Swaps in a minibinder against a NIPSNAP domain-containing protein

The target was a NIPSNAP domain-containing protein from Pseudomonadota, possibly a single domain of it: MIHQLRIYEIFEHNKAAFHVRFRDHAARIMRTRYGFRIVAMWESRFGEQTEFVYVLEWPDEAAKTAGWAAFMADAEWTEIKRVTHAEHGLMVGQIEDRLLTPVDYSPVAGRSLLALDR

The starting minibinder, 90 residues long, was: MSEEELLAAYRALKLRILREALEEAGYSEEERASILRLAEAQEDREVRAFLTSEEYSPEEKAEYARSYAGPDAERIARSWVRSFLRSVPR

Computed backbone of the complex, before any changes:
Amino acid sequence: MIHQLRIYEIFEHNKAAFHVRFRDHAARIMRTRYGFRIVAMWESRFGEQTEFVYVLEWPDEAAKTAGWAAFMADAEWTEIKRVTHAEHGLMVGQIEDRLLTPVDYSPVAGRSLLALDR
Amino acid sequence: MSEEELLAAYRALKLRILREALEEAGYSEEERASILRLAEAQEDREVRAFLTSEEYSPEEKAEYARSYAGPDAERIARSWVRSFLRSVPR
């Protein structure tokens, strides 16, 4: 089991549209079509920067690679990106992406979030 | 025209539309200069993010860059300016 930390730069002028797109479309498609396991999602301020932060859980790196490839090829997601880009411009700036291995004393170590999703 | 040149032209279009909108709305010269500096900084962040984006495939980037010179460029730029102006204090 591994985790993936995603840190998006988002912009104050259109972050409301970012949240609508992520909540109603990206997260839905991720979870329901491609089996993404989203551990948690946050908004954060880091200096002058506003960030959207989320953690994914994967059984291994092969599952992570395959899941992301499938999501990025999704026709509905591709169309949503096109439409929202035309309406709002760029909503996501720089992206940090880090592979995480849970330490054995972490509350998430060895836990399945699927057992909690009922 | 390269993707960088298209983005630069689009950035200039947005800043021109913003300047005109600020003049029509009656902002002072000092207020306009301050808001334009914020817009320039935001545009620089957006250009950098687009060029390095992992959110878009190379094919999507090429399509979007061409749209900045296409028939919808001004409409998209006006939408950006409207959104940006709502985010700044008067």

All structures and outcomes here were computed by predicting and comparing complexes, and none was measured.

The first variant combined E60G and F84M. Binder E60, in helix 3, had formed a salt bridge with target K81, while F84, in helix 4, rested against target H13. Predicted affinity fell sharply relative to the start, and the binder could not be placed with confidence. Losing the charge pair and putting a flexible glycine in a helix were plausible causes, but neither swap could be blamed alone. The starting sequence remained the working design.

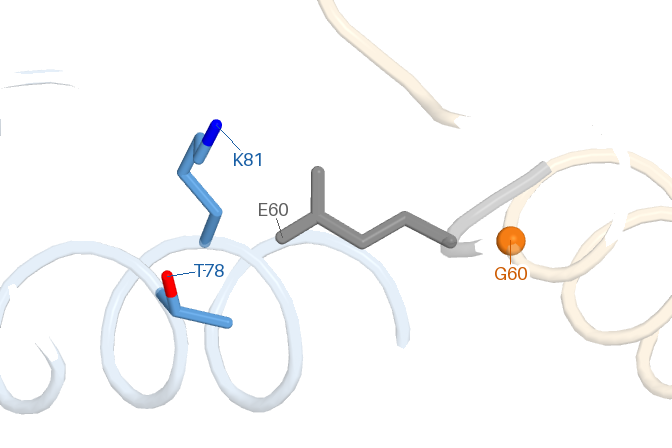
Binder swap E60G is shown with the old side chain in gray, the new residue in orange, and target T78 and K81 in blue. The close-ups each come from a single predicted structure, whose polar contacts are dashed; only those that persist from model to model count as bonds in the text.

Next came A41E, at a binder helix 2 position with no steady target contact. With this swap, the complex was predicted to be about as stable as before. The glutamate found no lasting partner either, which probably explained why the charge mattered little. It was not kept.

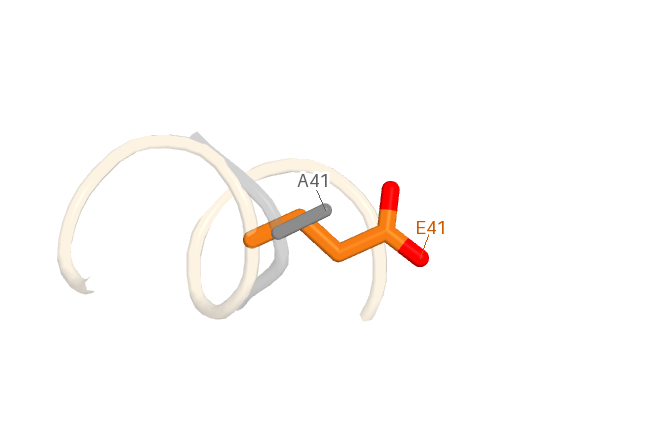
Binder swap A41E is shown, with no target residue near enough to draw.

F84A removed the binder ring that lay against target H13. The modelled interaction suffered, and F84 stayed. Alanine made no steady contact, and the changes spread to helix 2: binder Q42 left target F11 and H13 for E9, and binder E46 lost its hydrogen bond to H13. The ring may have helped seat both helices around that histidine.

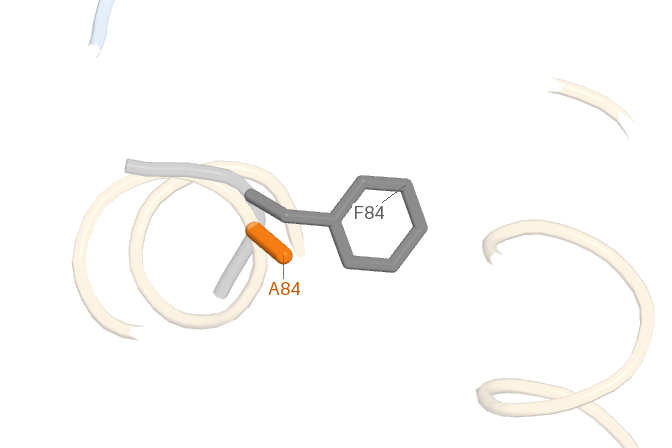
Binder swap F84A is shown with the old binder laid onto the new pose and no target residue within drawing range.

S83D and S87D added two acids to binder helix 4, where S83 had hydrogen-bonded to the backbone of target H13 and S87 had leaned on the same residue. The pair's status was predicted affinity roughly retained. D83 touched H13 without the hydrogen bond, and D87 reached target E12 as well as H13. Small gains and losses may have cancelled, and neither swap was adopted.

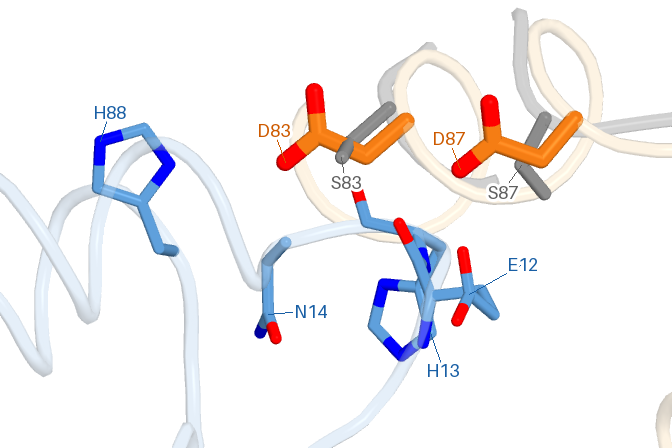
Binder swaps S83D and S87D are shown with target E12, H13, N14 and H88.

W80Q replaced a binder helix 4 tryptophan that also lay against target H13. The takeaway was a large improvement in predicted binding. Glutamine hydrogen-bonded to the backbone of target H85 and settled against H88 and G89, while binder S83 gained a hydrogen bond to target H88. A slimmer, polar side chain apparently suited the backbone exposed near the end of this target helix. This became the working design.

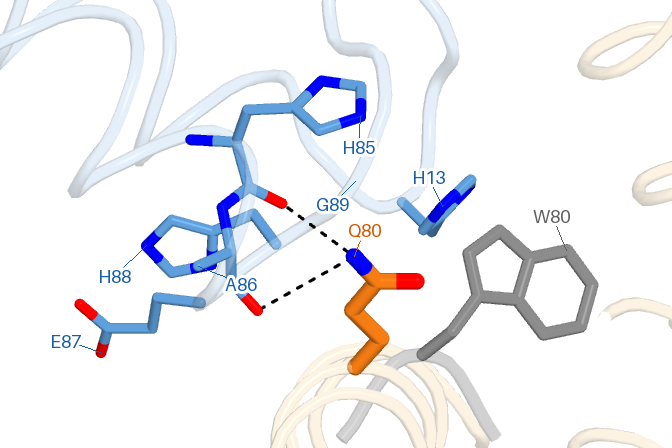
Binder swap W80Q is shown with target H13 and H85 through G89.

Q80N then shortened the binder side chain that reached target H85, H88 and G89 by one carbon. Predicted affinity dropped far below that of the working design. Asparagine only grazed target E87, H88 and G89, and the hydrogen bonds from binder positions 80 and 83 disappeared. Since the amide was unchanged, reach seemed to be the problem. Q80 stayed.

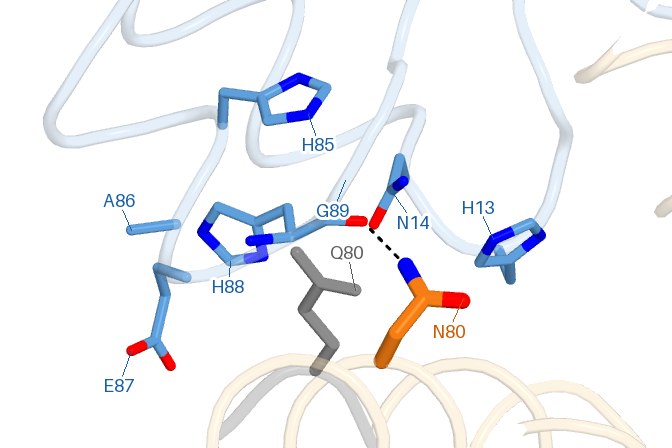
Binder swap Q80N is shown with target H13, N14 and H85 through G89.

S79N altered the neighbouring binder serine, which in the starting complex had hydrogen-bonded to the backbone of target E87. With asparagine there, the complex was expected to be less stable. The new side chain merely brushed target A86 and E87, perhaps because it could not approach the backbone as a short hydroxyl could. Serine was retained.

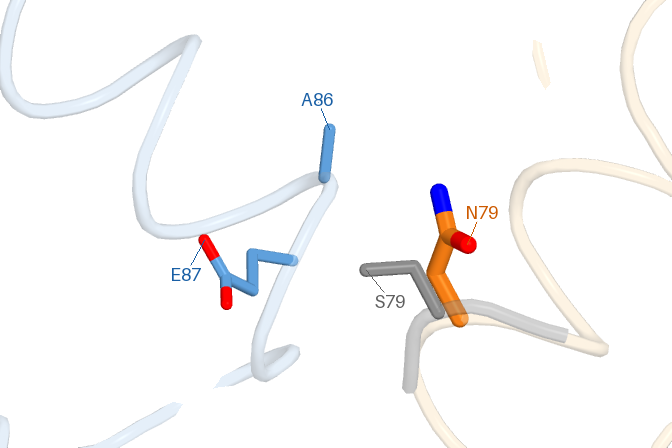
Binder swap S79N is shown with target A86 and E87.

R75A trimmed a binder helix 4 arginine that had no regular partner on the target. The computed interaction was essentially unaffected. Alanine had no partner either, suggesting that neither length nor charge counted for much here. The working design was left alone.

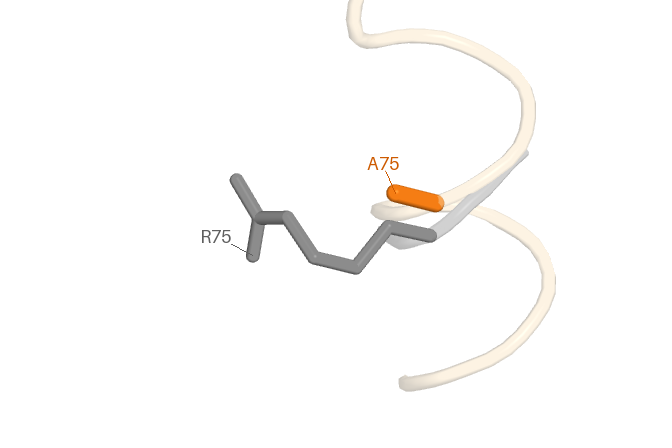
Binder swap R75A is shown, with no target residue close enough to include.

R86L changed another arginine in binder helix 4, one that only skimmed target E87 and H88. Its status was predicted affinity greatly diminished, so it was dropped. Leucine made no steady contact, and binder Q80 came away from target G89. These small changes hardly explained so large a loss, though longer-range attraction between the arginine and target E87 might have mattered.

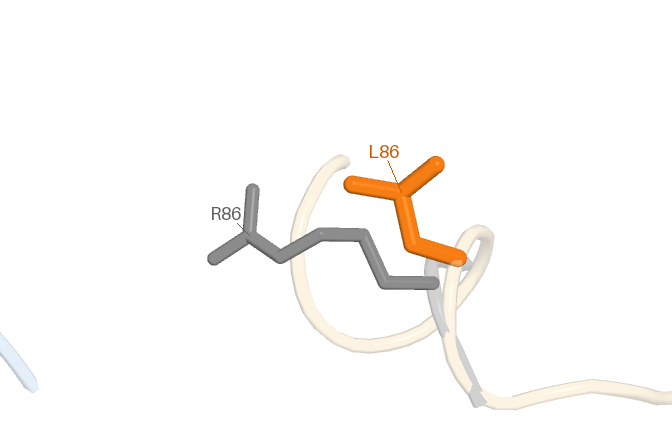
Binder swap R86L is shown with the old binder laid onto the new pose and no target residue near enough to draw.

R45I, in binder helix 2, replaced an arginine that formed a salt bridge with target E9 and lay against F11. The upshot was better predicted binding. Isoleucine kept the F11 contact and gave up the charge pair. Binder E46 gained a hydrogen bond to the backbone of target L90, and binder Y68 moved its hydrogen bond from target H85 to the backbone of A86. The salt bridge appeared dispensable so long as nonpolar atoms covered the F11 ring. R45I joined W80Q in the working design.

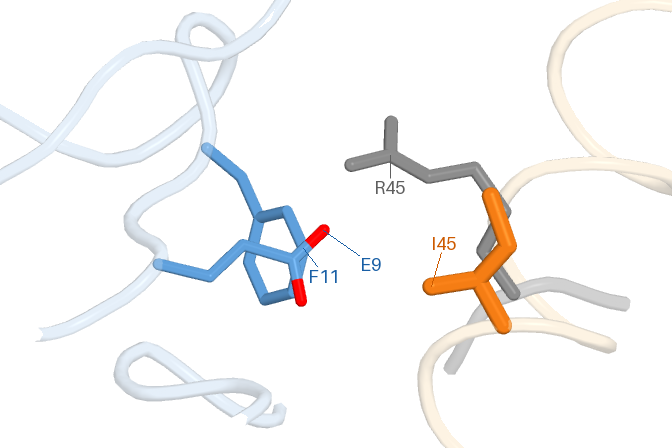
Binder swap R45I is shown with target E9 and F11.

Q80Y put a ring in place of the binder glutamine that bonded to the backbone of target H85 and touched G89. Modelled affinity fell. Tyrosine lay against target H88 and G89 but lacked the backbone hydrogen bond. Taken with tryptophan and asparagine, this suggested that the position needed both glutamine's amide and its length, and Q80 was kept.

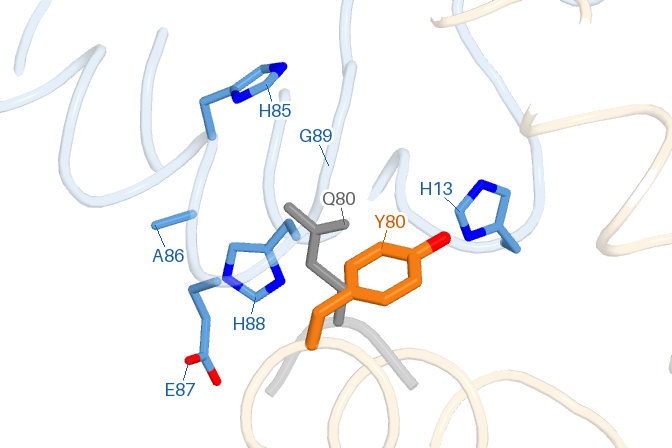
Binder swap Q80Y is shown with target H13 and H85 through G89.

The next variant paired I45R with A69G. Binder I45 had rested on target F11, while A69, in helix 3, had no steady contact. With both swaps, the complex was predicted to be less stable. Arginine still met F11, but without its earlier salt bridge, and binder E46 and Y68 lost their hydrogen bonds to the target backbone. The reversion, a helix loosened by glycine, or both could have been responsible. The pair was set aside.

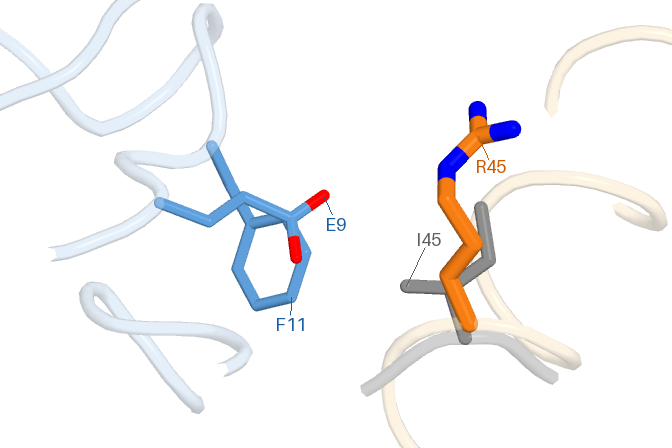
Binder swap I45R is shown with target E9 and F11.

I76R introduced a charge where binder helix 4 had sat against target A86. The predicted interaction suffered badly, and no reliable binding arrangement emerged. A long, charged side chain was presumably a poor match for alanine's small, nonpolar surface, although there were no contacts to check this against. I76 stayed.

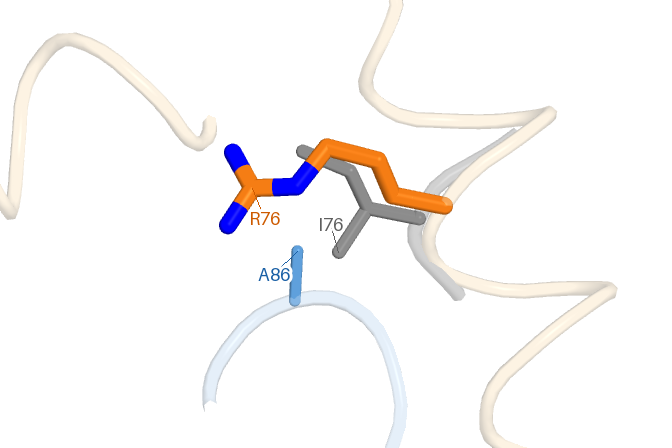
Binder swap I76R is shown with target A86, the variant laid onto the earlier design's pose.

A49Y enlarged a binder helix 2 residue that sat against target G93. Its status was predicted affinity reduced. Tyrosine hydrogen-bonded to target E9 and touched G93 and Q94, but binder E46 lost contact with target F11, and binder Y56 with target L90. The ring seemed to win its own contacts at the expense of the surrounding fit, and it was not kept.

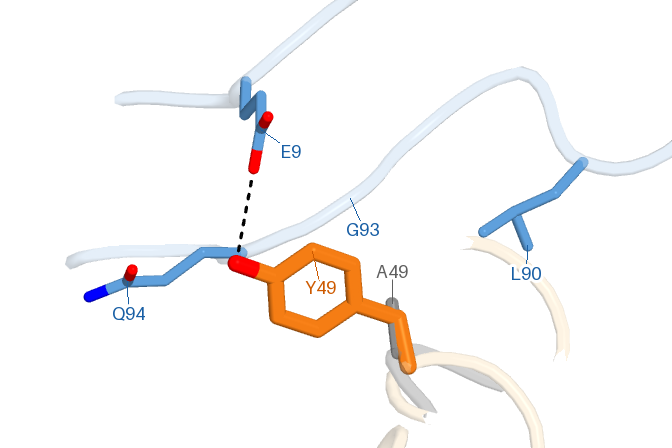
Binder swap A49Y is shown with target E9, L90, G93 and Q94.

E60K and Y68H came together in binder helix 3. E60 had paired with target K81 and touched T78, while Y68 lay on target H85 and bonded to the backbone of A86. The takeaway was that predicted binding deteriorated severely, with no trustworthy placement of the binder. Setting lysine opposite lysine was a likely cause, and both variants lacking E60 had fared poorly, but each carried a second swap. Neither change went forward.

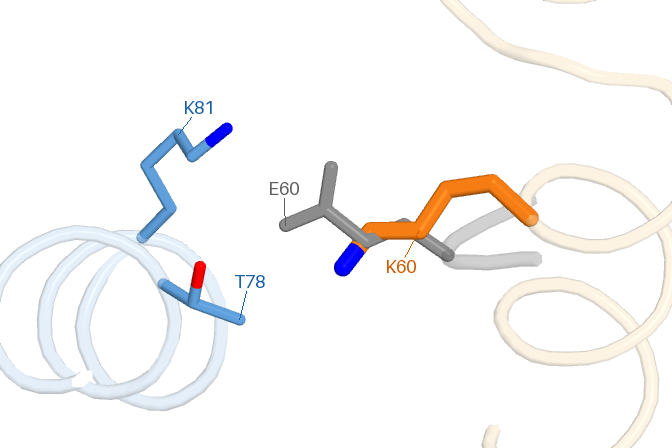
Binder swap E60K is shown with target T78 and K81, the variant laid onto the earlier design's pose.

S83D was then tried alone, with the binder serine now hydrogen-bonded to target H88. Predicted affinity declined. Aspartate preserved that bond, yet binder E46 lost its hold on target L90, and binder E60 on target T78. The local contacts did not explain the loss. The earlier, neutral variant had also carried S87D and W80, so context probably mattered. S83 remained.

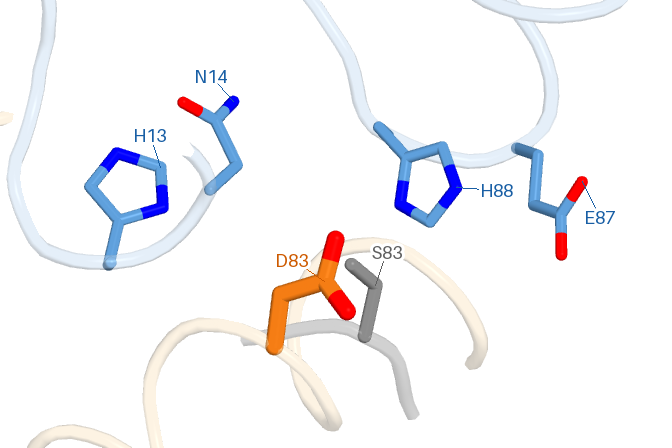
Binder swap S83D is shown with target H13, N14, E87 and H88.

Q42N shortened a binder helix 2 glutamine that spanned target F11 and H13. Given this swap, the complex was expected to be far less stable. Asparagine reached only H13, and binder E46 lost both its contact with F11 and its hydrogen bond to H13. Glutamine's extra carbon apparently helped hold this cluster together, and Q42 was retained.

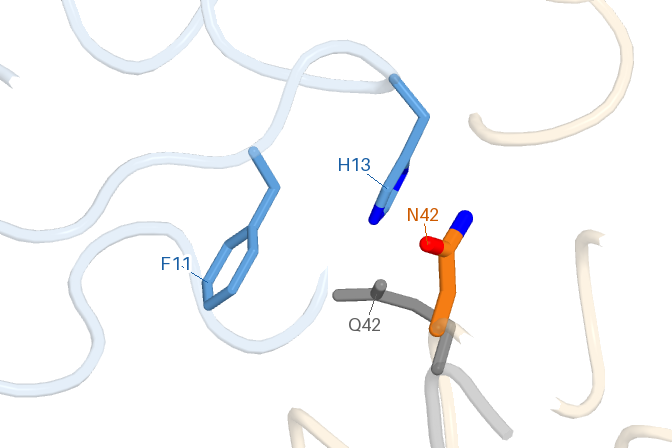
Binder swap Q42N is shown with target F11 and H13.

E46S was combined with Q80Y. Binder E46 had touched target F11 and L90 and hydrogen-bonded to H13 and the L90 backbone, while binder Q80 engaged target H85 and G89. The modelled interaction suffered heavily, and the binder's position became uncertain. Q80Y alone had cost less, so shortening E46 probably added to the damage. Both swaps were discarded.

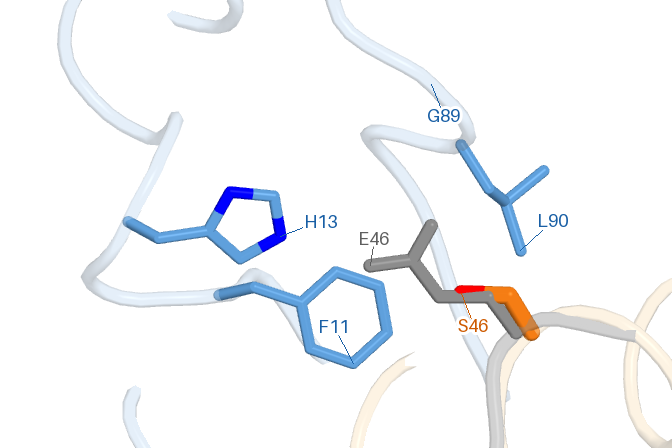
Binder swap E46S is shown with target F11, H13, G89 and L90, the variant laid onto the earlier design's pose.

Y10N was paired with I45R. Binder Y10, in helix 1, had no steady target contact, and I45 lay against target F11. The pair's status was predicted affinity improved, and both were adopted. N10 made no lasting contact, R45 kept touching F11, and binder Y68 regained its hydrogen bond to target H85, while binder E46 let go of target L90 and binder A49 of target G93. Only Y10N separated this sequence from the earlier W80Q design, which pointed to it as the source of the gain. The contacts did not show why, though an effect on how the binder's helices packed was possible.

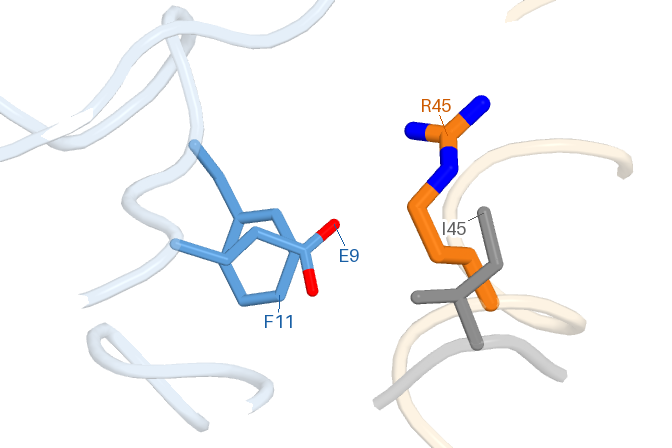
Binder swap I45R is shown beside target E9 and F11.

That variant was the best overall, with a confidently modelled interface and far better predicted binding than the start. Because position 45 had returned to arginine, it carried only Y10N and W80Q: MSEEELLAANRALKLRILREALEEAGYSEEERASILRLAEAQEDREVRAFLTSEEYSPEEKAEYARSYAGPDAERIARSQVRSFLRSVPR

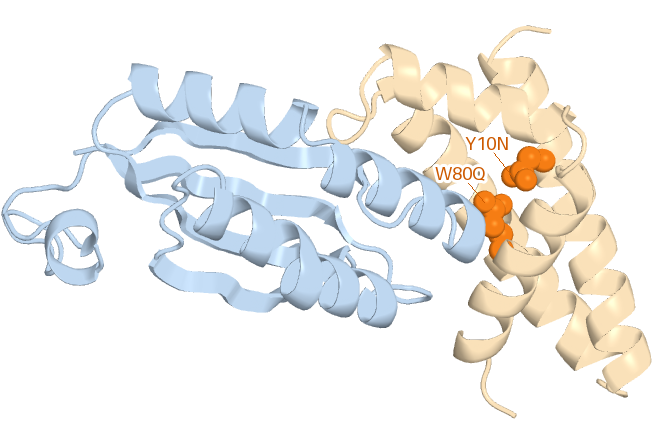
The whole final complex is shown with the target in pale blue, the binder in pale orange, and side chains that differ from the start as orange spheres.

The predictions favored a binder that held two neighbouring target patches, one at F11 and H13 and the other running from K81 to L90. At the first, they favored the long polar side chains of binder Q42 and probably E46, with a bulky residue such as F84 against target H13. Binder position 45 could cover target F11 with isoleucine or arginine and did not need a salt bridge, while position 49 did better small.

At the second patch, the clearest preference was for glutamine at binder position 80, long enough to hydrogen-bond to the backbone of target H85. Around it, the predictions favored nonpolar I76, small hydroxyls at S79 and S83, and arginine over leucine at binder position 86. An acid at binder position 60 facing target K81 also looked useful, as did binder Y56, Y64 and Y68 around target H85, though none of these was tested alone. Away from the interface, asparagine was preferred to tyrosine at binder position 10. The changes to avoid in the binder, by these predictions, were shortening Q42 or Q80, placing rings at 49 or 80, putting a long charged residue at 76, and assuming that a residue with little direct contact was free to change.